# Designing a minibinder against Q56419

This site on the protein Q56419 (its UniProt accession) poses a mixed chemical problem. Its helices present nonpolar side chains, while its loops offer histidines, arginines and exposed backbone groups. A binder must cover the greasy surfaces while replacing the hydrogen bonds that polar groups otherwise make with water.

Target sequence: MEGRTLEEVQEEVFKRHGVLVPKKELEDLAKALEEAGLLLTEKVEARLKEEEEKLKRERPMRLAGLSYPEGEREARAFLEAFRASYPGEGEEARVLLMPHLEPSRVPEVYGAALAALEKTPPPERIYLVGVAHRPLKEKAAALPVPFQTPFGPALPDLPALQALDALLPFELFNTPLAFREEHSLELPLFFLKGRFPEARVLPLLVARRSPELGEALKVVLRDFPGLLVLAVDLSHVGPRFGDTPLTRTLAEEARRRDLGFLERLAEGEPEAALAFLGANPTRIDGVEVVASLLPLLRERKGKVLAHRLDLEAPTLSAVGAGTLVL

Starting binder, 85 residues in three helices: SPEALELLKWLIEYLKEAIAEAKKALKEGDPEKLEEALKELERLAEGLFLLSLLAKGDPEALKKLAEEIEKLKEEIEKLKKELEK

Predicted structure:
């Protein structure tokens, strides 16, 4: 296929090619995508392999100068400003739930996380569990390399990561490219590294519920104690998320849903927290993380330090963010 | 890029239709053609997976597409296992 547009390829495939004798049809599609430079070309695959090889050595900052300052001095002032936006005191965390939403949108929620870290003895390592926004080859993944920050590299805890990998029924180090632009790790890590510059990190992503991950982490945490961080956002409502436009009633419902979920987690009842969400658990960003980590959340009582439902007026949408210590 | 996101959406819908046709072919008992079709469906699903790693756009929209891609790959794997019986 020579120089066809995406619309022309789509139209051709939309023509009914009945029973699955369409090997030629699939080849035509692959050739058209190759001409568009997007799929299954030697150049695209070579580019992906180059990016993957870079990610096997380190994970560079992607959001410096966008979501947080690039320079170390400015980054420390940024942390201080965020802490100041939360006037309360924290509490010691063995488990910390914090957001990964853009920090400037929920400054007091991140400030509450900093307040909790002030009360938390410096851990030897941090189990940082984010939400995959790109597909993973498995239910969960890790990337065992330094993550760059304005405060220096956050070094991986290789022994703990290797112990975790050995306990899982799948290869933990399975999708390096999914980490390339993953903000659910990078944004919380900025705050964590700024407060605990000596802590090593286990950077983990969850794509789908993995009970195996929670059971394995429970074992690994006994031998490799540390701080568990769930880097998750809460309710996602409105047209940006495939929902109806936000109304005052829907915002109140989302706020109640977020707080009801967090309060049940704070009572050490993560199964009840998931059951409280009812038919729409996917409206909360971190459900797959919580559902994977049940053995680590049961019977841990704690406190909700902060919550905001951040309104996006241009999209008639909202995202919830909270800080919970257990 | 908007073009990559629209291509992902279009490819997902195409793959859903192709999987439905493969399910019909399995029930109708043409295993040699089905095996070849499943190999091509696997290649397409892998292409979708790789394209989604390159795509730029709203992370929440990309997350929804990621979930659909993962579900499609799972369905293809189920069909392959049924063909082996």
């Amino acid at each position: 296929m020579e120089g066809r547009t995406l619309e022309e390829v789509q139209e051709e495939v939309f023509k009914r090619h009945g029973v699955l004798v369409p090997k030629k049809e699939l080849e035509d599609l692959a050739k058209a995508l190759e001409e568009a430079g997007l799929l299954l070309t030697e150049k695209v695959e070579a580019r992906l392999k180059e990016e993957e090889e870079k990610l096997k050595r380190e994970r560079p900052m992607r959001l410096a100068g966008l979501s947080y300052p690039e320079g170390e001095r400015e980054a420390r002032a940024f942390l201080e400003a965020f802490r100041a936006s939360y006037p309360g005191e924290g509490e010691e965390a063995r488990v910390l739930l914090m957001p990964h939403l853009e920090p400037s949108r929920v400054p007091e929620v991140y400030g509450a996380a900093l307040a909790a870290l002030e009360k938390t003895p410096p851990p030897e390592r941090i189990y940082l569990v984010g939400v995959a926004h790109r597909p993973l080859k498995e239910k969960a993944a890790a990337l065992p390399v330094p993550f760059q920050t304005p405060f220096g590299p956050a070094l991986p805890d290789l022994p703990a990561l290797q112990a975790l990998d050995a306990l899982l029924p799948f290869e933990l180090f399975n999708t390096p490219l999914a980490f390339r632009e993953e903000h659910s790790l990078e944004l919380p890590l900025f705050f964590l590294k700024g407060r605990f510059p000596e802590a090593r990190v286990l950077p983990l992503l969850v794509a789908r519920r993995s009970p195996e991950l929670g059971e394995a982490l429970k074992v690994v945490l006994r031998d490799f104690p540390g701080l568990l961080v769930l880097a998750v956002d809460l309710s996602h409502v409105g047209p940006r998320f495939g929902d109806t436009p936000l109304t005052r009633t829907l915002a109140e419902e989302a706020r109640r849903r977020d707080l009801g979920f967090l309060e049940r987690l704070a009572e050490g009842e993560p199964e009840a927290a998931l059951a409280f969400l009812g038919a729409n658990p996917t409206r909360i960003d971190g459900v797959e993380v919580v559902a994977s980590l049940l053995p680590l959340l049961r019977e841990r009582k704690g406190k909700v330090l902060a919550h905001r439902l951040d309104l996006e007026a241009p999209t008639l949408s909202a995202v919830g963010a909270g800080t919970l210590v257990l | 890029s908007p073009e990559a996101l629209e291509l992902l959406k279009w490819l997902i819908e195409y793959l859903k239709e192709a999987i439905a046709e493969a399910k019909k072919a399995l029930k109708e008992g043409d295993p040699e053609k089905l095996e070849e079709a499943l190999k091509e469906l696997e290649r397409l699903a892998e292409g979708l997976f790789l394209l989604s790693l390159l795509a730029k756009g709203d992370p929440e929209a990309l997350k929804k597409l990621a979930e659909e891609i993962e579900k499609l790959k799972e369905e293809i794997e189920k069909l392959k296992k049924e063909l082996e019986k």

All structures and binding effects described here are computed, not measured. Residues belong to the binder unless identified as the target's.

## Trp10Glu, Lys64Glu and Glu67Tyr

Trp10, in helix 1, rests against target Gln10, Val13 and Leu29. Lys64 and Glu67, in helix 3, have no lasting partners. Predicted binding is essentially unchanged, so the starting design stays.

The binder shifts, bringing Glu10 and Leu11 against target Ala32, while Glu64 grazes target Arg283 and Tyr67 stays free. New helix 1 packing may offset contacts lost by position 10 and helix 2.

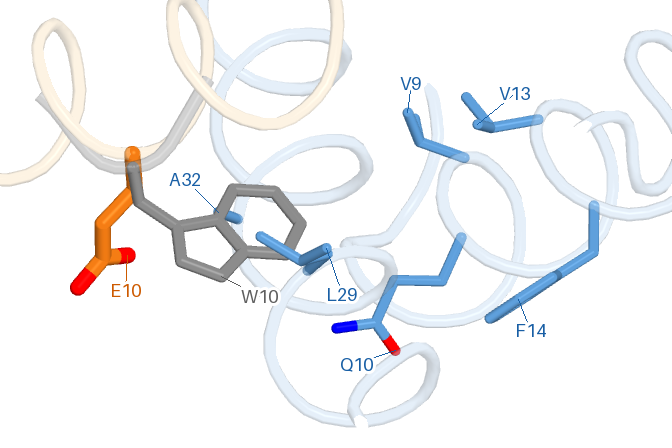
Trp10Glu near target Gln10, Val13, Leu29 and Ala32, with the old side chain gray, the new one orange and target residues blue. Each close-up shows one of several predicted models, with close polar atoms joined by dashes; the text counts only contacts that most of the models share.

## Ala4Leu, Trp10Glu and Tyr14Trp

In helix 1, Ala4 is free, Trp10 covers the patch around target Val13, and Tyr14 grazes that valine. This variant is also predicted to leave binding about the same and is set aside.

Trp14 meets target Met1, Leu6, Leu29 and Leu33, while Leu4 and Glu10 make only glancing contacts. Ser52 and Leu53 lose their backbone hydrogen bonds to target Arg134, perhaps cancelling the added packing.

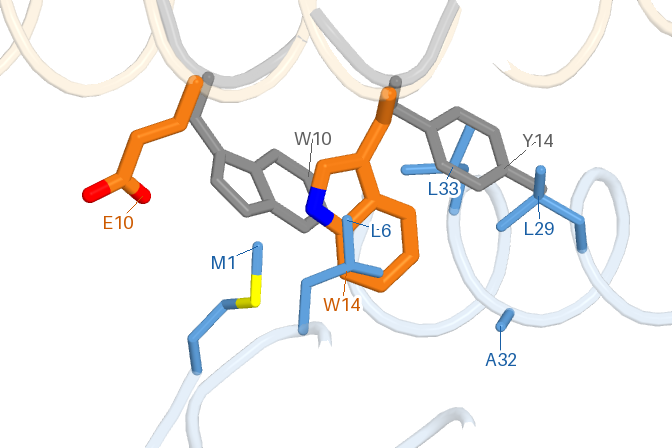
Tyr14Trp and Trp10Glu near target Met1, Leu6, Leu29 and Leu33, with the old binder superimposed on the new pose.

## Leu44Met, Ala66Leu and Glu70Trp

Leu44, in helix 2, has no steady partner. In helix 3, Ala66 sits against target Arg134 and Pro135, while Glu70 forms a salt bridge with target Arg208 and a hydrogen bond to the backbone of target Leu136. The mutations are predicted to weaken binding greatly and are dropped.

The binder can no longer be placed reliably. Crowding and the lost charge pair are plausible causes, but their effects cannot be separated.

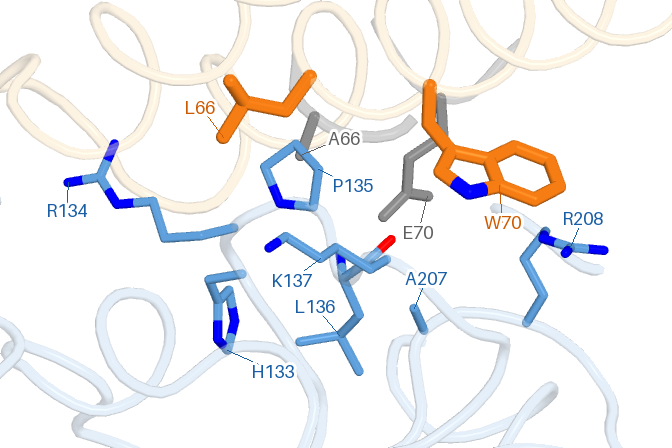
Glu70Trp and Ala66Leu beside target Arg134, Pro135, Leu136 and Arg208.

## Trp10Leu and Leu51Ala

Both mutations shrink side chains: Trp10 on the target's Val13 patch, and Leu51, in helix 2, on target Leu38. Computed binding hardly moves, and neither is kept.

Leu10 retains only target Gln10, and Ala51 skims target Leu40 and Val44. New hydrogen bonds from Tyr14 to the target backbone may compensate.

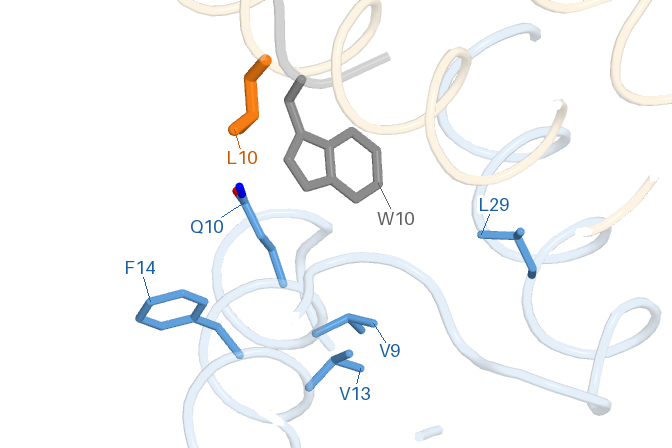
Trp10Leu with target Gln10, Val13 and Leu29.

## Ala4Leu, Leu7Phe and Trp10Glu

Along helix 1, Ala4 is free, Leu7 touches target Leu6, and Trp10 lies on the target's Val13 patch. The combination is predicted to strengthen binding and becomes the best design so far.

In a shifted pose, Phe7 lies against target Ala32 and Leu33, while Leu4 and Glu10 hold no steady contact. An aromatic ring plausibly suits that nonpolar surface, although this variant does not isolate its contribution.

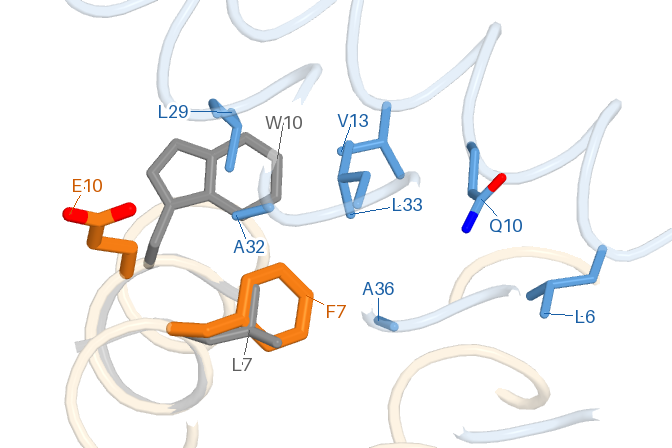
Leu7Phe and Trp10Glu near target Leu6, Val13, Ala32 and Leu33.

## Leu51Ala and Ser52Val

Leu51 now touches target Leu39 and Leu40. Its neighbor Ser52 sits on target Pro135 and makes a backbone hydrogen bond to target Arg134. Binding is predicted to weaken sharply, and the variant is discarded.

No dependable pose emerges. Since Leu51Ala was tolerated in another combination, suspicion falls on valine, whose branched side chain may crowd the target loop.

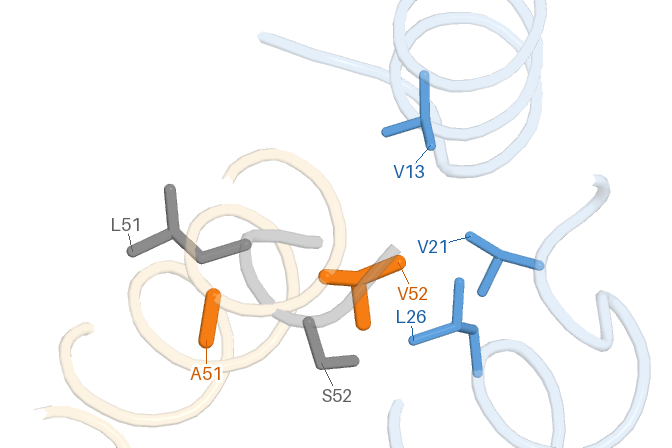
Ser52Val and Leu51Ala with target Val13, Val21 and Leu26, the old binder overlaid on the new pose.

## Phe7Leu, Glu17Leu and Ser52Val

Phe7 contacts target Ala32 and Leu33, Glu17 in helix 1 brushes target His17, and Ser52 adjoins target Pro135. These mutations are predicted to weaken binding severely and are not retained.

Placement is again uncertain. Ser52Val is common to this variant and the previous one, which supports, without proving, a need for a small residue there.

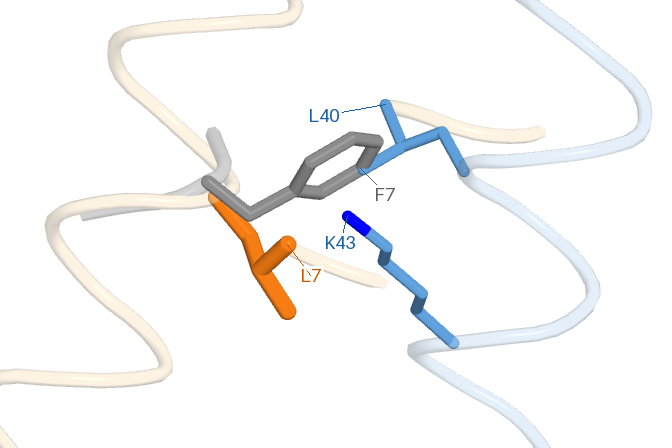
Phe7Leu with target Leu40 and Lys43, the old binder overlaid on the new pose.

## Tyr14Trp and Glu67Arg

In the best design so far, Tyr14 touches target His17 and Leu29, and Glu67 pairs with target Arg283. The two mutations are predicted to strengthen binding, and both carry forward.

Trp14 has no steady partner, but Arg67 lies against target Ala207 and hydrogen-bonds to the backbone of target Ala132 and Arg134. Leu53 also gains backbone hydrogen bonds to target Arg134 and Arg180. Arginine is a long donor well suited to backbone carbonyls, so this polar network may explain the gain.

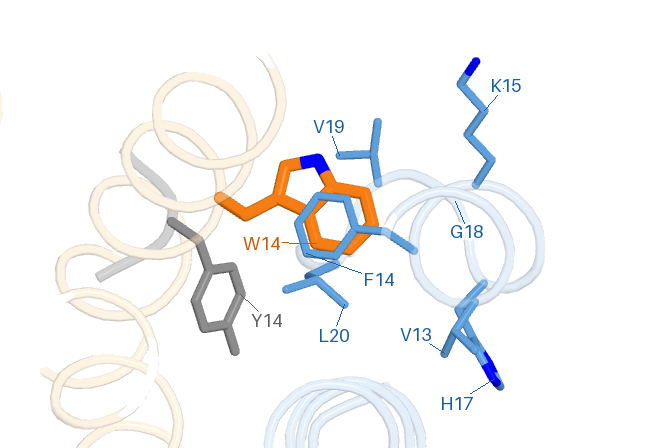
Tyr14Trp near target Val13, His17 and Val19.

## Leu4Ala and Trp14Tyr

Two helix 1 residues without lasting contacts revert to their originals. Modelled binding stays level, so the reversions are not adopted.

Tyr14 reaches target Leu29 and Leu33, but the pose shifts and Arg67 loses its bonds to the target backbone. These changes may balance.

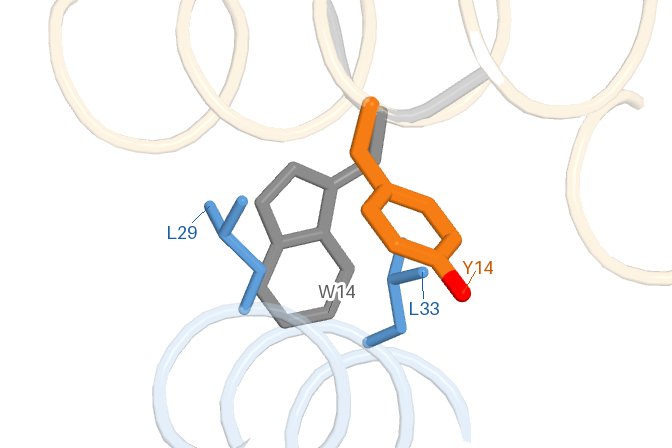
Trp14Tyr with target Leu29 and Leu33, the old binder superimposed on the new pose.

## Phe7Leu

Phe7 has no steady contact in the best design so far. Replacing it alone makes little predicted difference to binding, and phenylalanine stays.

As the binder shifts, Leu7 settles among target Ala32, Leu33, Ala36 and Leu38. Either hydrophobic side chain apparently serves in this background.

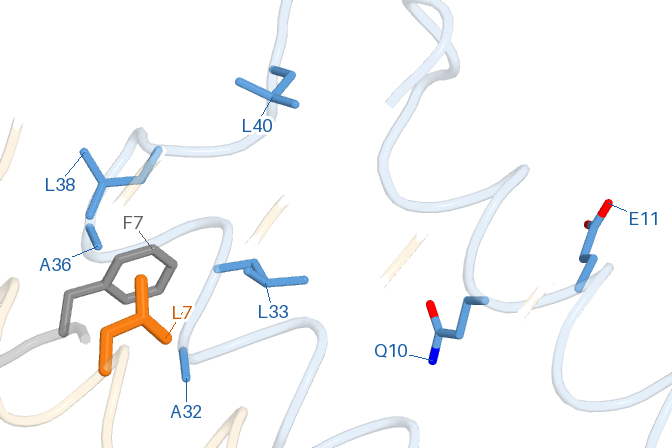
Phe7Leu among target Ala32, Leu33, Ala36 and Leu38.

## Glu40Lys, Phe49Asp and Ala66Trp

In helix 2, Glu40 grazes target Ala30, and Phe49 covers target Pro135, Leu136, Lys137 and Thr175. Ala66 fits against target Arg134 and Pro135. The variant is predicted to weaken binding greatly and is dropped.

Lys40 bonds to the backbone of target His17 and Gly18, and Trp66 adds target Ala207. However, Asp49 keeps only target Pro135, and Arg67 loses its hydrogen bonds. Lost aromatic packing, excess bulk at position 66, or both could be responsible.

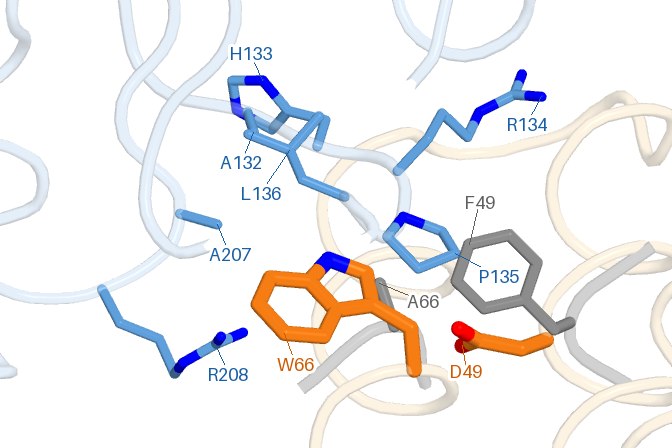
Ala66Trp and Phe49Asp around target Arg134, Pro135, Leu136 and Ala207.

## Trp14Tyr and Leu50Lys

Trp14 is free, while Leu50, in helix 2, touches target Leu48. This pair is predicted to strengthen binding slightly, giving a new best design so far.

Tyr14 contacts target Leu29. Lys50 still touches target Leu48 and adds a salt bridge to target Glu45. Lysine's nonpolar stem and charged tip seem to suit this mixed surface, though either mutation could contribute.

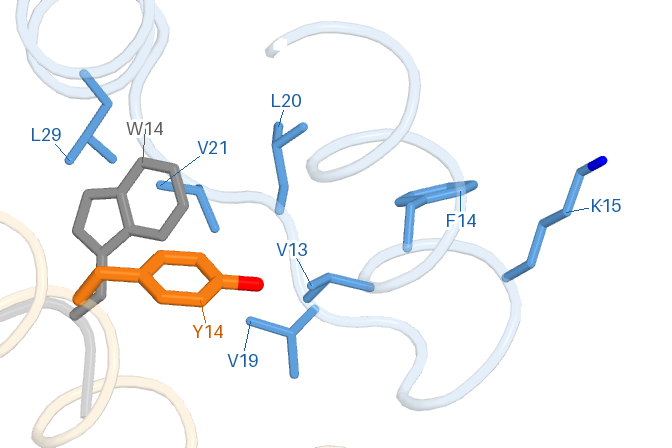
Trp14Tyr near target Val13, Val19 and Leu29.

## Asp58Glu

Asp58, in the loop before helix 3, forms a salt bridge with target Arg240. Lengthening it leaves predicted binding much the same, so aspartate remains.

Glu58 preserves the bridge, suggesting that either acid can reach.

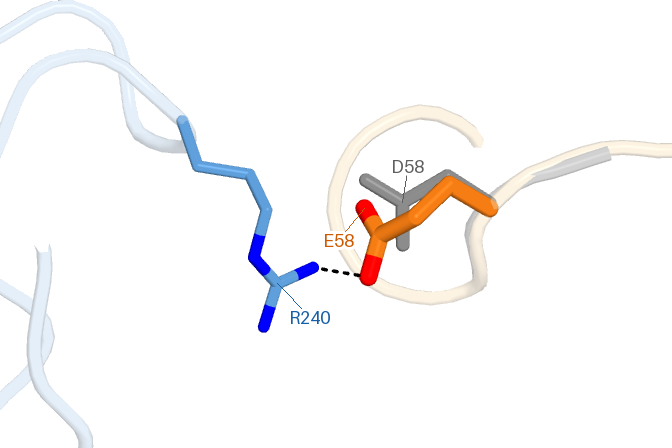
Asp58Glu beside target Arg240.

## Glu70Tyr

Glu70 touches target Pro135, pairs with target Arg208 and bonds to the backbone of target Leu136. No appreciable change in binding is predicted, and glutamate is kept.

Tyr70 gives up the salt bridge but retains the hydrogen bond and lies against target Pro135, Ala207 and Arg208. Packing may substitute for charge, so charge loss alone probably does not explain the earlier variant containing Glu70Trp.

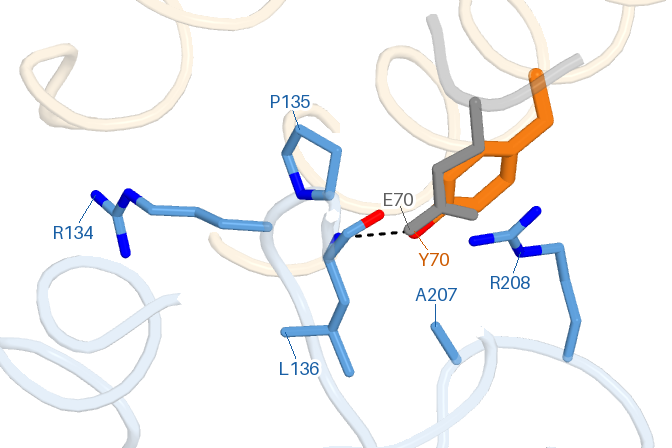
Glu70Tyr with target Pro135, Leu136, Ala207 and Arg208.

## The resulting design

The best design overall carries Ala4Leu, Leu7Phe, Trp10Glu, Leu50Lys and Glu67Arg, with position 14 back to tyrosine. It is predicted to bind far more strongly than the start, through a confidently modelled interface.

Final sequence: SPELLEFLKELIEYLKEAIAEAKKALKEGDPEKLEEALKELERLAEGLFKLSLLAKGDPEALKKLAREIEKLKEEIEKLKKELEK

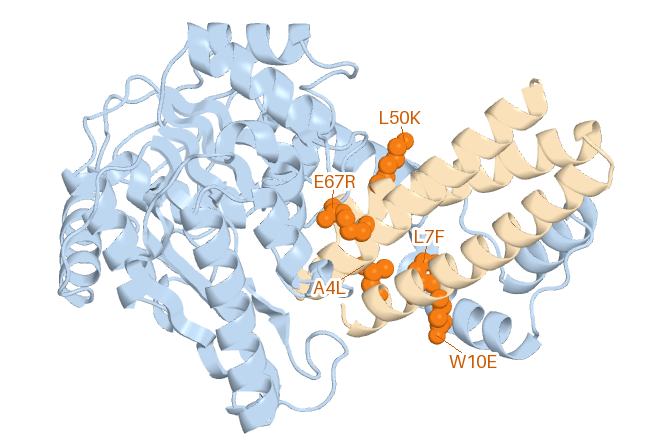
The final complex, with the target pale blue, the binder pale orange and side chains that differ from the start as orange spheres.

## What this target wants

The predictions favor helices 2 and 3 gripping the target loop from Ala132 to Lys137. Phe49 and Leu53 supply hydrophobic cover, Ser52 and Ala66 stay small, and Arg67 donates hydrogen bonds to the target backbone. Ser52, Leu53 and Ala55 make backbone hydrogen bonds to target Arg134. Pro59, Glu60 and Lys63 engage target His133, although they were never varied.

Around this core, the favored design matches charges: Lys50 with target Glu45, an acid at position 58 with target Arg240, and Glu70 and Glu74 with target Arg208. Tyrosine also serves at position 70. Helix 1 is more permissive, with nonpolar or aromatic residues at positions 7 and 14 meeting target Leu33 and Leu29.

The predictions argue against valine at position 52, bulk at 66 and aspartate at 49, with the caution that each was tested only alongside other mutations.